The surface this binder covers is a mostly helical patch where nonpolar side chains lie beside several arginines. It belongs to a glycine-rich domain-containing protein-like sequence from Azospirillum, possibly one domain of the protein. The binder is a 65-residue minibinder.

Target sequence: MNATKAIAELDLSAVHADLVRRDGMTPAQADAAITMYRQFLTLAALYPAIPVCPPSAADKAWHRHMMRPLAYFDVCQPLFGGPLDHDPDAYGTPEFTAAWGETRRLFREHFGIELLADATALEANSRAPAACYRPLPKAA

Starting binder: ERKIDMTPEELEKYLRFLARRNRVDLDDPEEAAAFAKTKRRVMEAEKEGNLSEDELADILEELFQ

The two are predicted to dock like this:
Amino acid sequence: MNATKAIAELDLSAVHADLVRRDGMTPAQADAAITMYRQFLTLAALYPAIPVCPPSAADKAWHRHMMRPLAYFDVCQPLFGGPLDHDPDAYGTPEFTAAWGETRRLFREHFGIELLADATALEANSRAPAACYRPLPKAA
Amino acid sequence: ERKIDMTPEELEKYLRFLARRNRVDLDDPEEAAAFAKTKRRVMEAEKEGNLSEDELADILEELFQ
């Protein structure tokens, strides 16, 4: 299965609507967040051993997707074998710093996007550190 | 739409995970009571058959904002 194509074809219209309605984004801001979220999912699928971190806009979309658990599980089961895990305590750790570095490299290489070096500027709360996704099912 | 079956135990685990992610303080009696109410509503809706995605999202939003 081609994960990149499957992710590009996902119907994320409900997540988009929630970003506008509940997070106060303009439709254009929600479009950008959804694009970044698809990029995050694509990298997570292509590199299951790298704990890819969602940039801020992607993290907001990811949160809204998780608030729709039936839709979220339907997407995550075929792509990842289960929901992507999130470690709220990873923020500020060496593991998070390394994961953010890997994330910046992958976004640049795959999408030509230069993310900020200071990951602190990307997140106000613990939701930033999706970086510690561990693909091991029993430990997660 | 496609649905992924969850056992009641899996659903409760996920709801607790969401509570943690949304900084719900389960040691505060008022927040714990709100979580328990939300959990019951979700469990009852899941038991009755296919959950409406919009209804579930609205229920979770009431708890987590």

However believable they look, all the structures and binding effects here are computed, not measured. Each candidate makes a few swaps in the parent sequence, the best binder so far, and is compared with it.

## Positions 3, 53 and 60

What happens with isoleucine in place of the binder's Lys3, methionine in place of Glu53 and glycine in place of Leu60?

The modelled interface deteriorates, and no reliable pose emerges. Lys3 and Glu53 only graze the target in the parent, whereas Leu60 rests against the target's Met67 and Pro69. Removing that nonpolar side chain is the likeliest cause, though it is not tested alone.

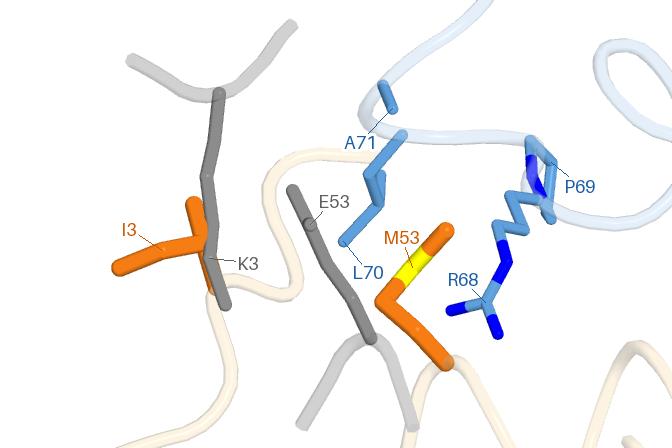
Methionine at 53 and isoleucine at 3 are shown with target Arg68, Pro69, Leu70 and Ala71, with old side chains gray, new ones orange and target residues blue. Here and below, any dashes link polar atoms that lie close in one sampled model; the text follows the consensus of the predictions, so the two can differ.

## Positions 2 and 23

Does lysine in place of the binder's Arg2, with glutamine in place of Arg23, make a difference?

The modelled interaction is essentially unchanged, so the parent stays. Lysine keeps the positive charge and the salt bridge to the target's Asp74, and neither residue at 23 holds a steady contact.

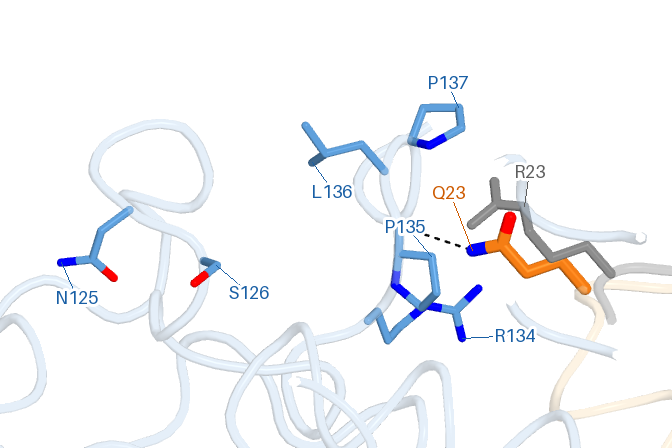
Glutamine replaces Arg23, shown with target Arg134, Pro135 and Leu136.

## Positions 20, 60 and 64

How does the binder fare with leucine in place of Arg20, isoleucine in place of Leu60 and arginine in place of Phe64?

The modelled interface holds about level, and the swaps are dropped. Ile60 still meets the target's Met67, but Leu20 hardly reaches its Pro88, and the new arginine lies near the like-charged target Arg64. Added hydrogen bonds from binder Tyr14 and Glu53 to the target's backbone may compensate.

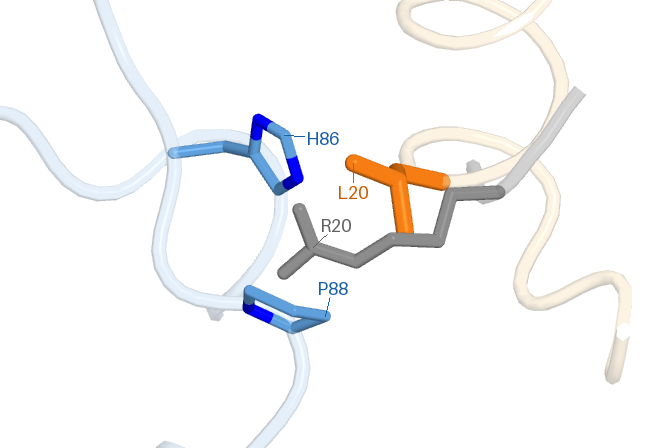
Leucine replaces Arg20, shown with target His86 and Pro88.

## Positions 14 and 60

What comes of asparagine in place of the binder's Tyr14 and isoleucine in place of Leu60?

The modelled interaction gets stronger, making this candidate the parent sequence. Asn14 keeps the hydrogen bond to the backbone of target Met66 but gives up the ring's contacts with Pro69 and Phe73. Binder Met6, Glu10 and Leu11 now cover those two residues, perhaps because the smaller side chain leaves room. Ile60 keeps leucine's partners.

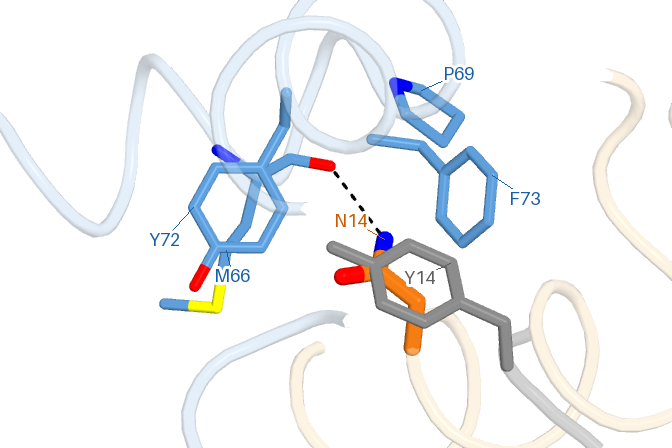
Asparagine replaces Tyr14, shown with target Met66, Pro69, Tyr72 and Phe73.

## Positions 60 and 63

What about leucine in place of the binder's Ile60, plus phenylalanine in place of Leu63?

The modelled interface improves, and both swaps carry forward. Local contacts do not explain it: position 60 keeps the same partners, and 63 has no steady ones. Elsewhere, binder Lys3 gains a backbone hydrogen bond to target Asp74, while binder Ile4 and Lys13 reach target Pro78 and Pro83. Phe63 may act indirectly, through the binder's own packing.

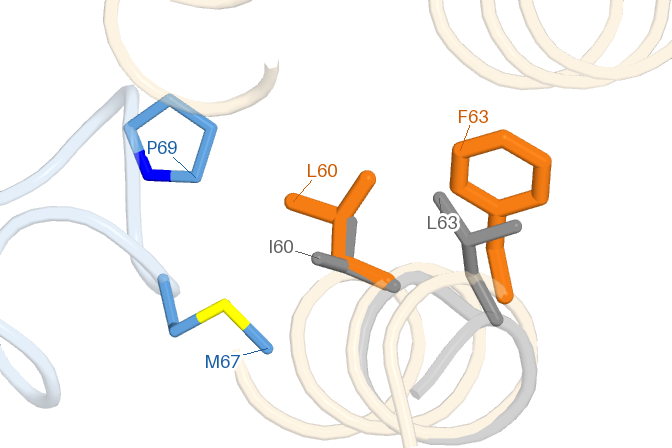
Leucine at 60 and phenylalanine at 63 are shown with target Met67 and Pro69.

## Positions 20 and 60

How does lysine do in place of both Arg20 and Leu60 in the binder?

The modelled interface deteriorates sharply, leaving no dependable pose. Lysine at 20 could in principle keep arginine's salt bridge to target Asp85. At 60, it puts a charge where leucine meets the target's nonpolar Met67 and Pro69, which seems the costlier swap.

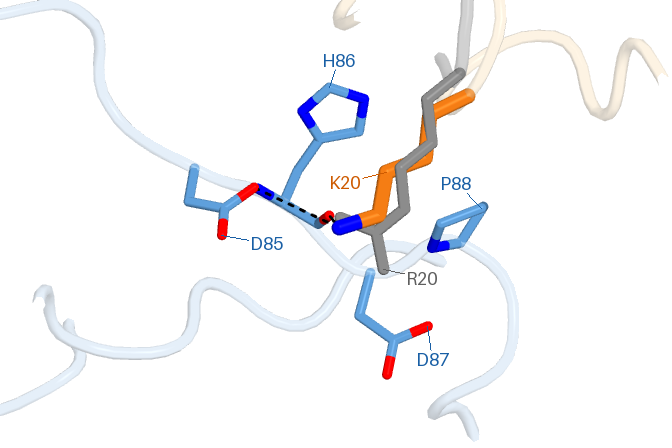
Lysine replaces Arg20, shown with target Asp85, His86, Asp87 and Pro88.

## Positions 10, 54 and 57

What follows from aspartate in place of the binder's Glu10, glycine in place of Asp54 and leucine in place of Ala57?

The modelled interaction gets weaker. Asp10 still touches target Phe73, but Gly54 loses the salt bridge to target Arg68, and Leu57 lies against target Arg22 and Met67 instead of Arg68. Binder Glu53 takes over the bridge, so glycine's tendency to loosen a helix, or leucine's bulk, may matter too.

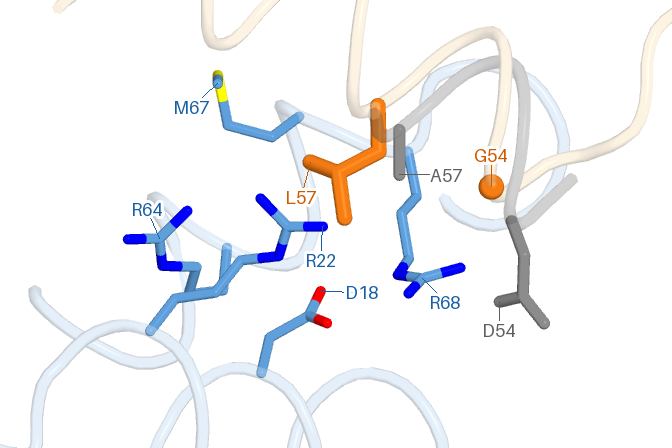
Leucine at 57 and glycine at 54 are shown with target Arg22, Met67 and Arg68.

## Positions 17 and 21

What is the effect of leucine in place of the binder's Phe17 and glutamine in place of its Arg21?

This candidate's modelled interface deteriorates. Phe17 spans the target's Pro83, Leu84 and Asp85, while leucine reaches only Pro83. The arginine forms a salt bridge with target Asp59 and hydrogen bonds with His63 and His86, all of which glutamine loses. Either loss could be responsible.

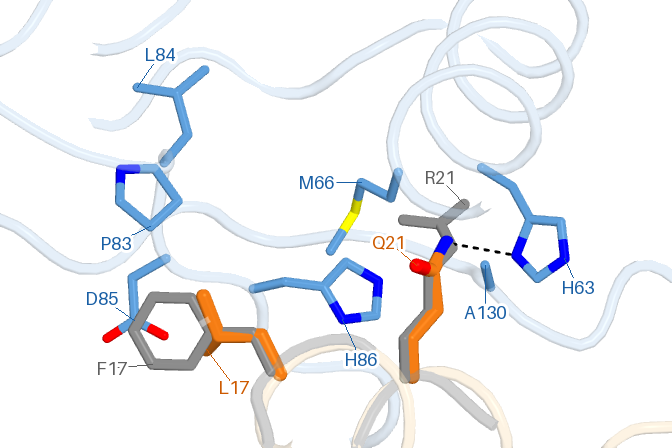
Glutamine at 21 and leucine at 17 are shown with target His63, Met66, Pro83, Leu84 and His86.

## Positions 10 and 21

And with asparagine in place of the binder's Glu10, alongside glutamine in place of its Arg21?

The modelled interaction gets much weaker. Asn10 loses contact with target Phe73. Gln21 hydrogen-bonds to target His86 but lacks the bridge to Asp59, and the backbone of binder Lys3 and Ile4 lets go of target Asp74. The damage seems spread over several places.

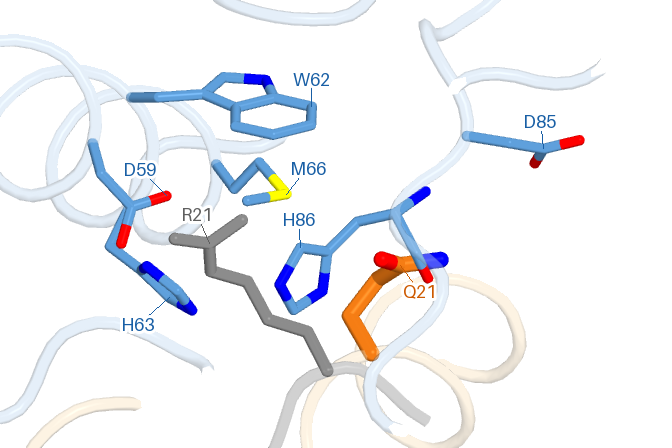
Glutamine replaces the binder's Arg21, shown with target Asp59, His63, Met66 and His86.

## Positions 2, 3 and 57

What do lysine in place of the binder's Arg2, arginine in place of Lys3 and glycine in place of Ala57 bring?

They make the modelled interaction weaker. Although charge is conserved, Lys2 only brushes target Leu70, and binder positions 3 and 4 lose their backbone hydrogen bonds to target Asp74. Glycine also removes the methyl group that rests on target Arg68, and may soften the helix.

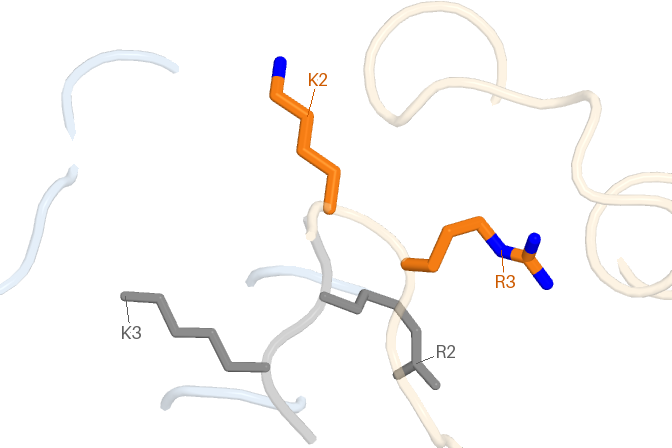
Lysine at 2 and arginine at 3 appear with the old binder laid onto the new pose and no target residue near enough to draw.

## Positions 6, 20, 21 and 56

How does the binder respond to tyrosine in place of both Met6 and Leu56, isoleucine in place of Arg20 and tryptophan in place of Arg21?

The modelled interface deteriorates badly, and no pose can be trusted. The swaps remove the arginines that pair with target Asp85 and Asp59 and put rings at two positions touching target Leu70. Lost charge pairs and crowding are both plausible causes.

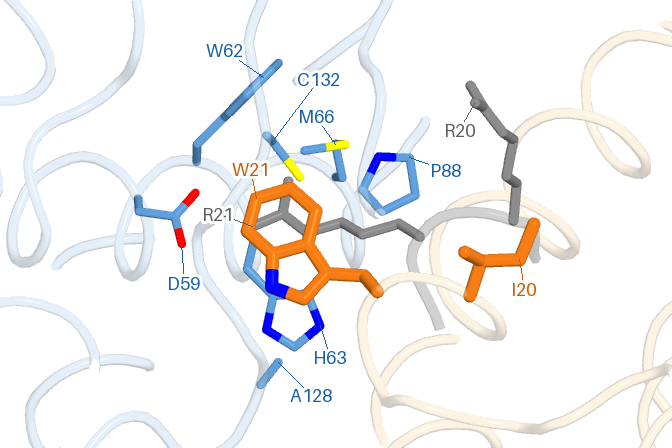
Tryptophan at 21 and isoleucine at 20 are shown with target Asp59, His63, Met66 and Pro88.

## Positions 53, 58 and 61

Where does serine in place of the binder's Glu53 and Glu61, with glutamate in place of Asp58, lead?

The modelled interface improves, and this candidate becomes the parent sequence. Ser53 hydrogen-bonds to target Arg68, which the glutamate only skims, and Glu58 keeps the salt bridge to target Arg22. Ser61 gives up the bridge to target Arg64, while binder Asn14 regains its bond to the backbone of target Met66. No single swap can take the credit.

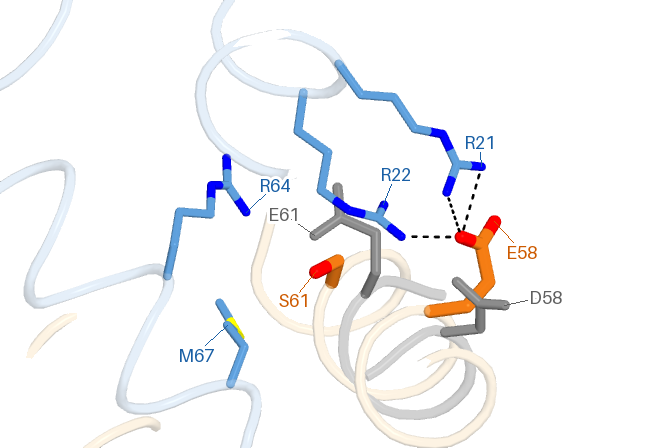
Serine at 61 and glutamate at 58 are shown with target Arg21, Arg22, Arg64 and Met67.

## Positions 14 and 21

What results from tyrosine in place of the binder's Asn14 and aspartate in place of its Arg21?

Here the modelled interaction gets weaker. Tyr14 adds contacts with target Pro69, Tyr72 and Pro83, but binder Glu10, Leu11 and Lys13 lose their hold nearby. Asp21 hydrogen-bonds to target His86 while surrendering arginine's contacts with Asp59, His63 and Met66. The losses apparently outweigh the gains.

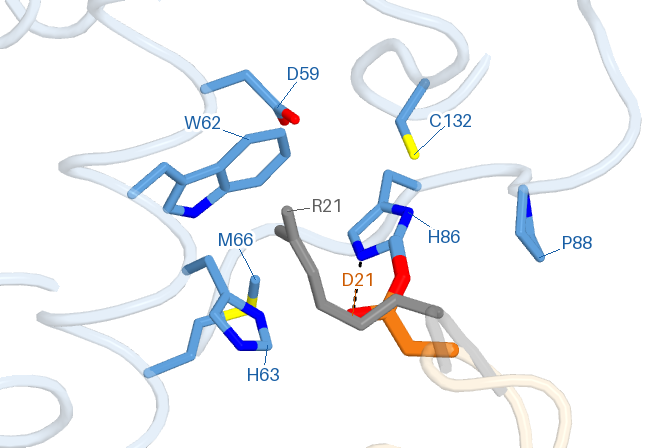
Aspartate replaces the binder's Arg21, shown with target Asp59, His63, Met66 and His86.

## Positions 5 and 57

How does asparagine in place of the binder's Asp5 work out with isoleucine in place of Ala57?

The modelled interface deteriorates. Asn5 largely slips off target Phe73. Ile57 still meets target Arg68, but binder Ser53 loses its hydrogen bond to that arginine, possibly because the branched side chain is in the way.

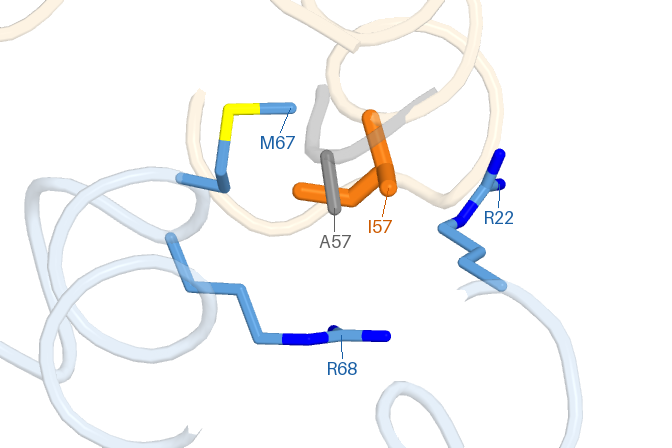
Isoleucine replaces Ala57, shown with target Arg22, Met67 and Arg68.

## Positions 6, 54 and 58

What changes with valine in place of the binder's Met6, glutamate in place of Asp54 and glutamine in place of Glu58?

The modelled interaction gets far weaker. Methionine reaches the target's Pro69, Leu70 and Phe73, but the shorter valine meets only Phe73. Gln58 trades a salt bridge with target Arg22 for a hydrogen bond. Glu54 pairs with more target arginines yet approaches the like-charged Asp18, so extra salt bridges are no guarantee of a gain.

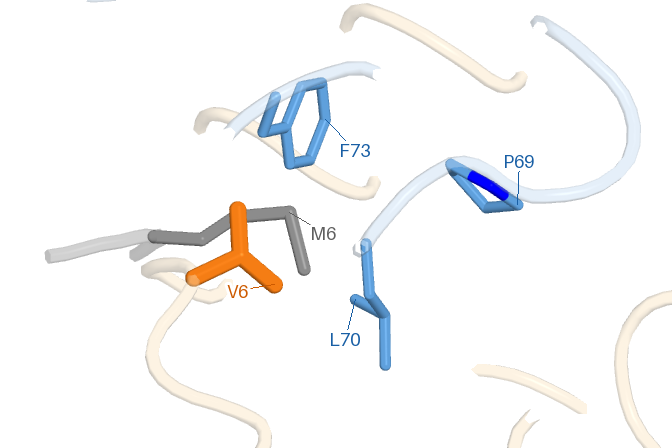
Valine replaces Met6, shown with target Pro69, Leu70 and Phe73.

## Positions 14, 21, 53 and 62

What if the binder has tyrosine in place of Asn14, aspartate in place of Arg21, glutamate in place of Ser53 and aspartate in place of Glu62?

The modelled interaction gets stronger, and all four swaps enter the parent sequence. The pose shifts, with Tyr14 against target Pro69 and Phe73 and Asp21 bonded to target His86. Glu53 meets target Leu70 and the backbone of Ala71, and Asp62 gains a salt bridge to target Arg22. Since the first two swaps lose ground by themselves, the difference lies with 53, 62 or both, perhaps through the new pose.

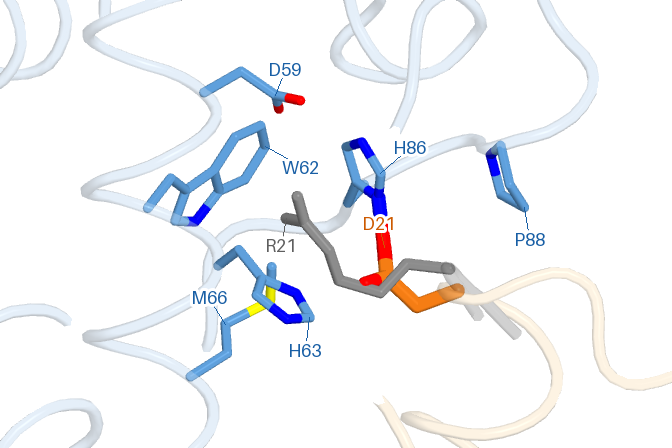
Aspartate replaces the binder's Arg21, shown with target Asp59, Trp62, His63, Met66 and His86.

## Positions 32 and 65

Does it matter if the binder has glycine in place of Ala32 and proline in place of Gln65?

The modelled interface stays much the same, as does the choice of parent. Position 32 has no lasting target contact. Proline keeps a backbone hydrogen bond to target Arg64, and the one lost to His63 passes to binder Phe64.

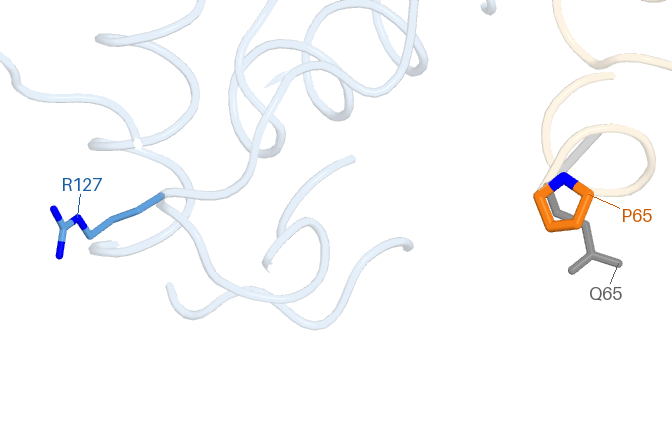
Proline replaces Gln65, shown with target Arg127.

## Positions 27 and 65

What about asparagine in place of the binder's Asp27, with proline in place of Gln65?

The modelled interaction hardly moves, and the parent is kept. Position 27 makes no steady contact, and binder Phe64 again picks up the bond to target His63. The chain's end appears to engage through its backbone, which either residue can supply.

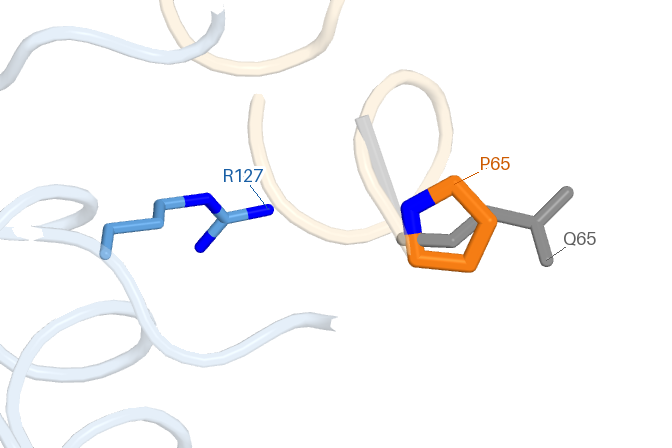
Proline stands in for Gln65, shown with target Arg127.

## The resulting binder

The best design is the candidate with swaps at 14, 21, 53 and 62. Its modelled interface is confidently placed and improves greatly on the start. After the reversals, it differs from the starting binder only by Asp21, Glu58, Ser61, Asp62 and Phe63.

Final binder: ERKIDMTPEELEKYLRFLARDNRVDLDDPEEAAAFAKTKRRVMEAEKEGNLSEDELAEILSDFFQ

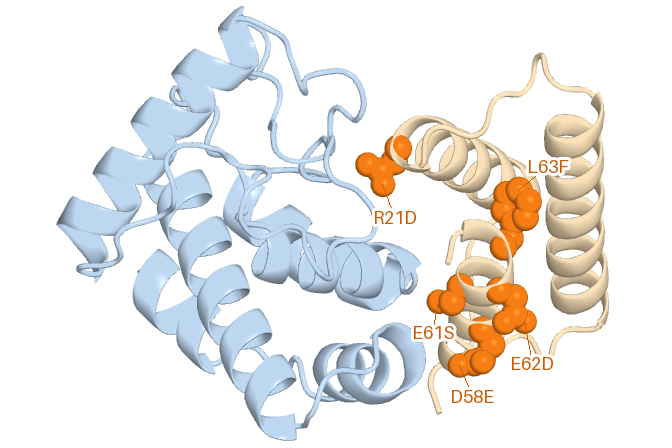
The whole final complex has the target in pale blue, the binder in pale orange and side chains that differ from the start as orange spheres.

The predictions favor nonpolar cover for the target's Met66, Met67, Pro69, Leu70 and Phe73, supplied by binder Met6, Tyr14, Phe17, Leu18, Leu56, Leu60 and Phe64. Position 60 accepts leucine or isoleucine, while candidates with glycine or lysine there lose a reliable pose. Methionine seems to suit 6, and alanine 57, where larger and smaller residues appear only in candidates with weaker modelled interactions.

Beside that patch, the predictions favor acids at binder 54, 58 and 62, facing the target's Arg68, Arg21 and Arg22, and a basic residue at 2 for its Asp74. Position 14 can bond to the backbone of target Met66 as either tyrosine or asparagine. Position 21 suits arginine in one pose and aspartate in the shifted one, both touching target His86. On this computed evidence, avoid charge at 60, glycine along the 54–60 stretch and glutamine at 21, and judge swaps at 14 and 21 together with the rest of the interface.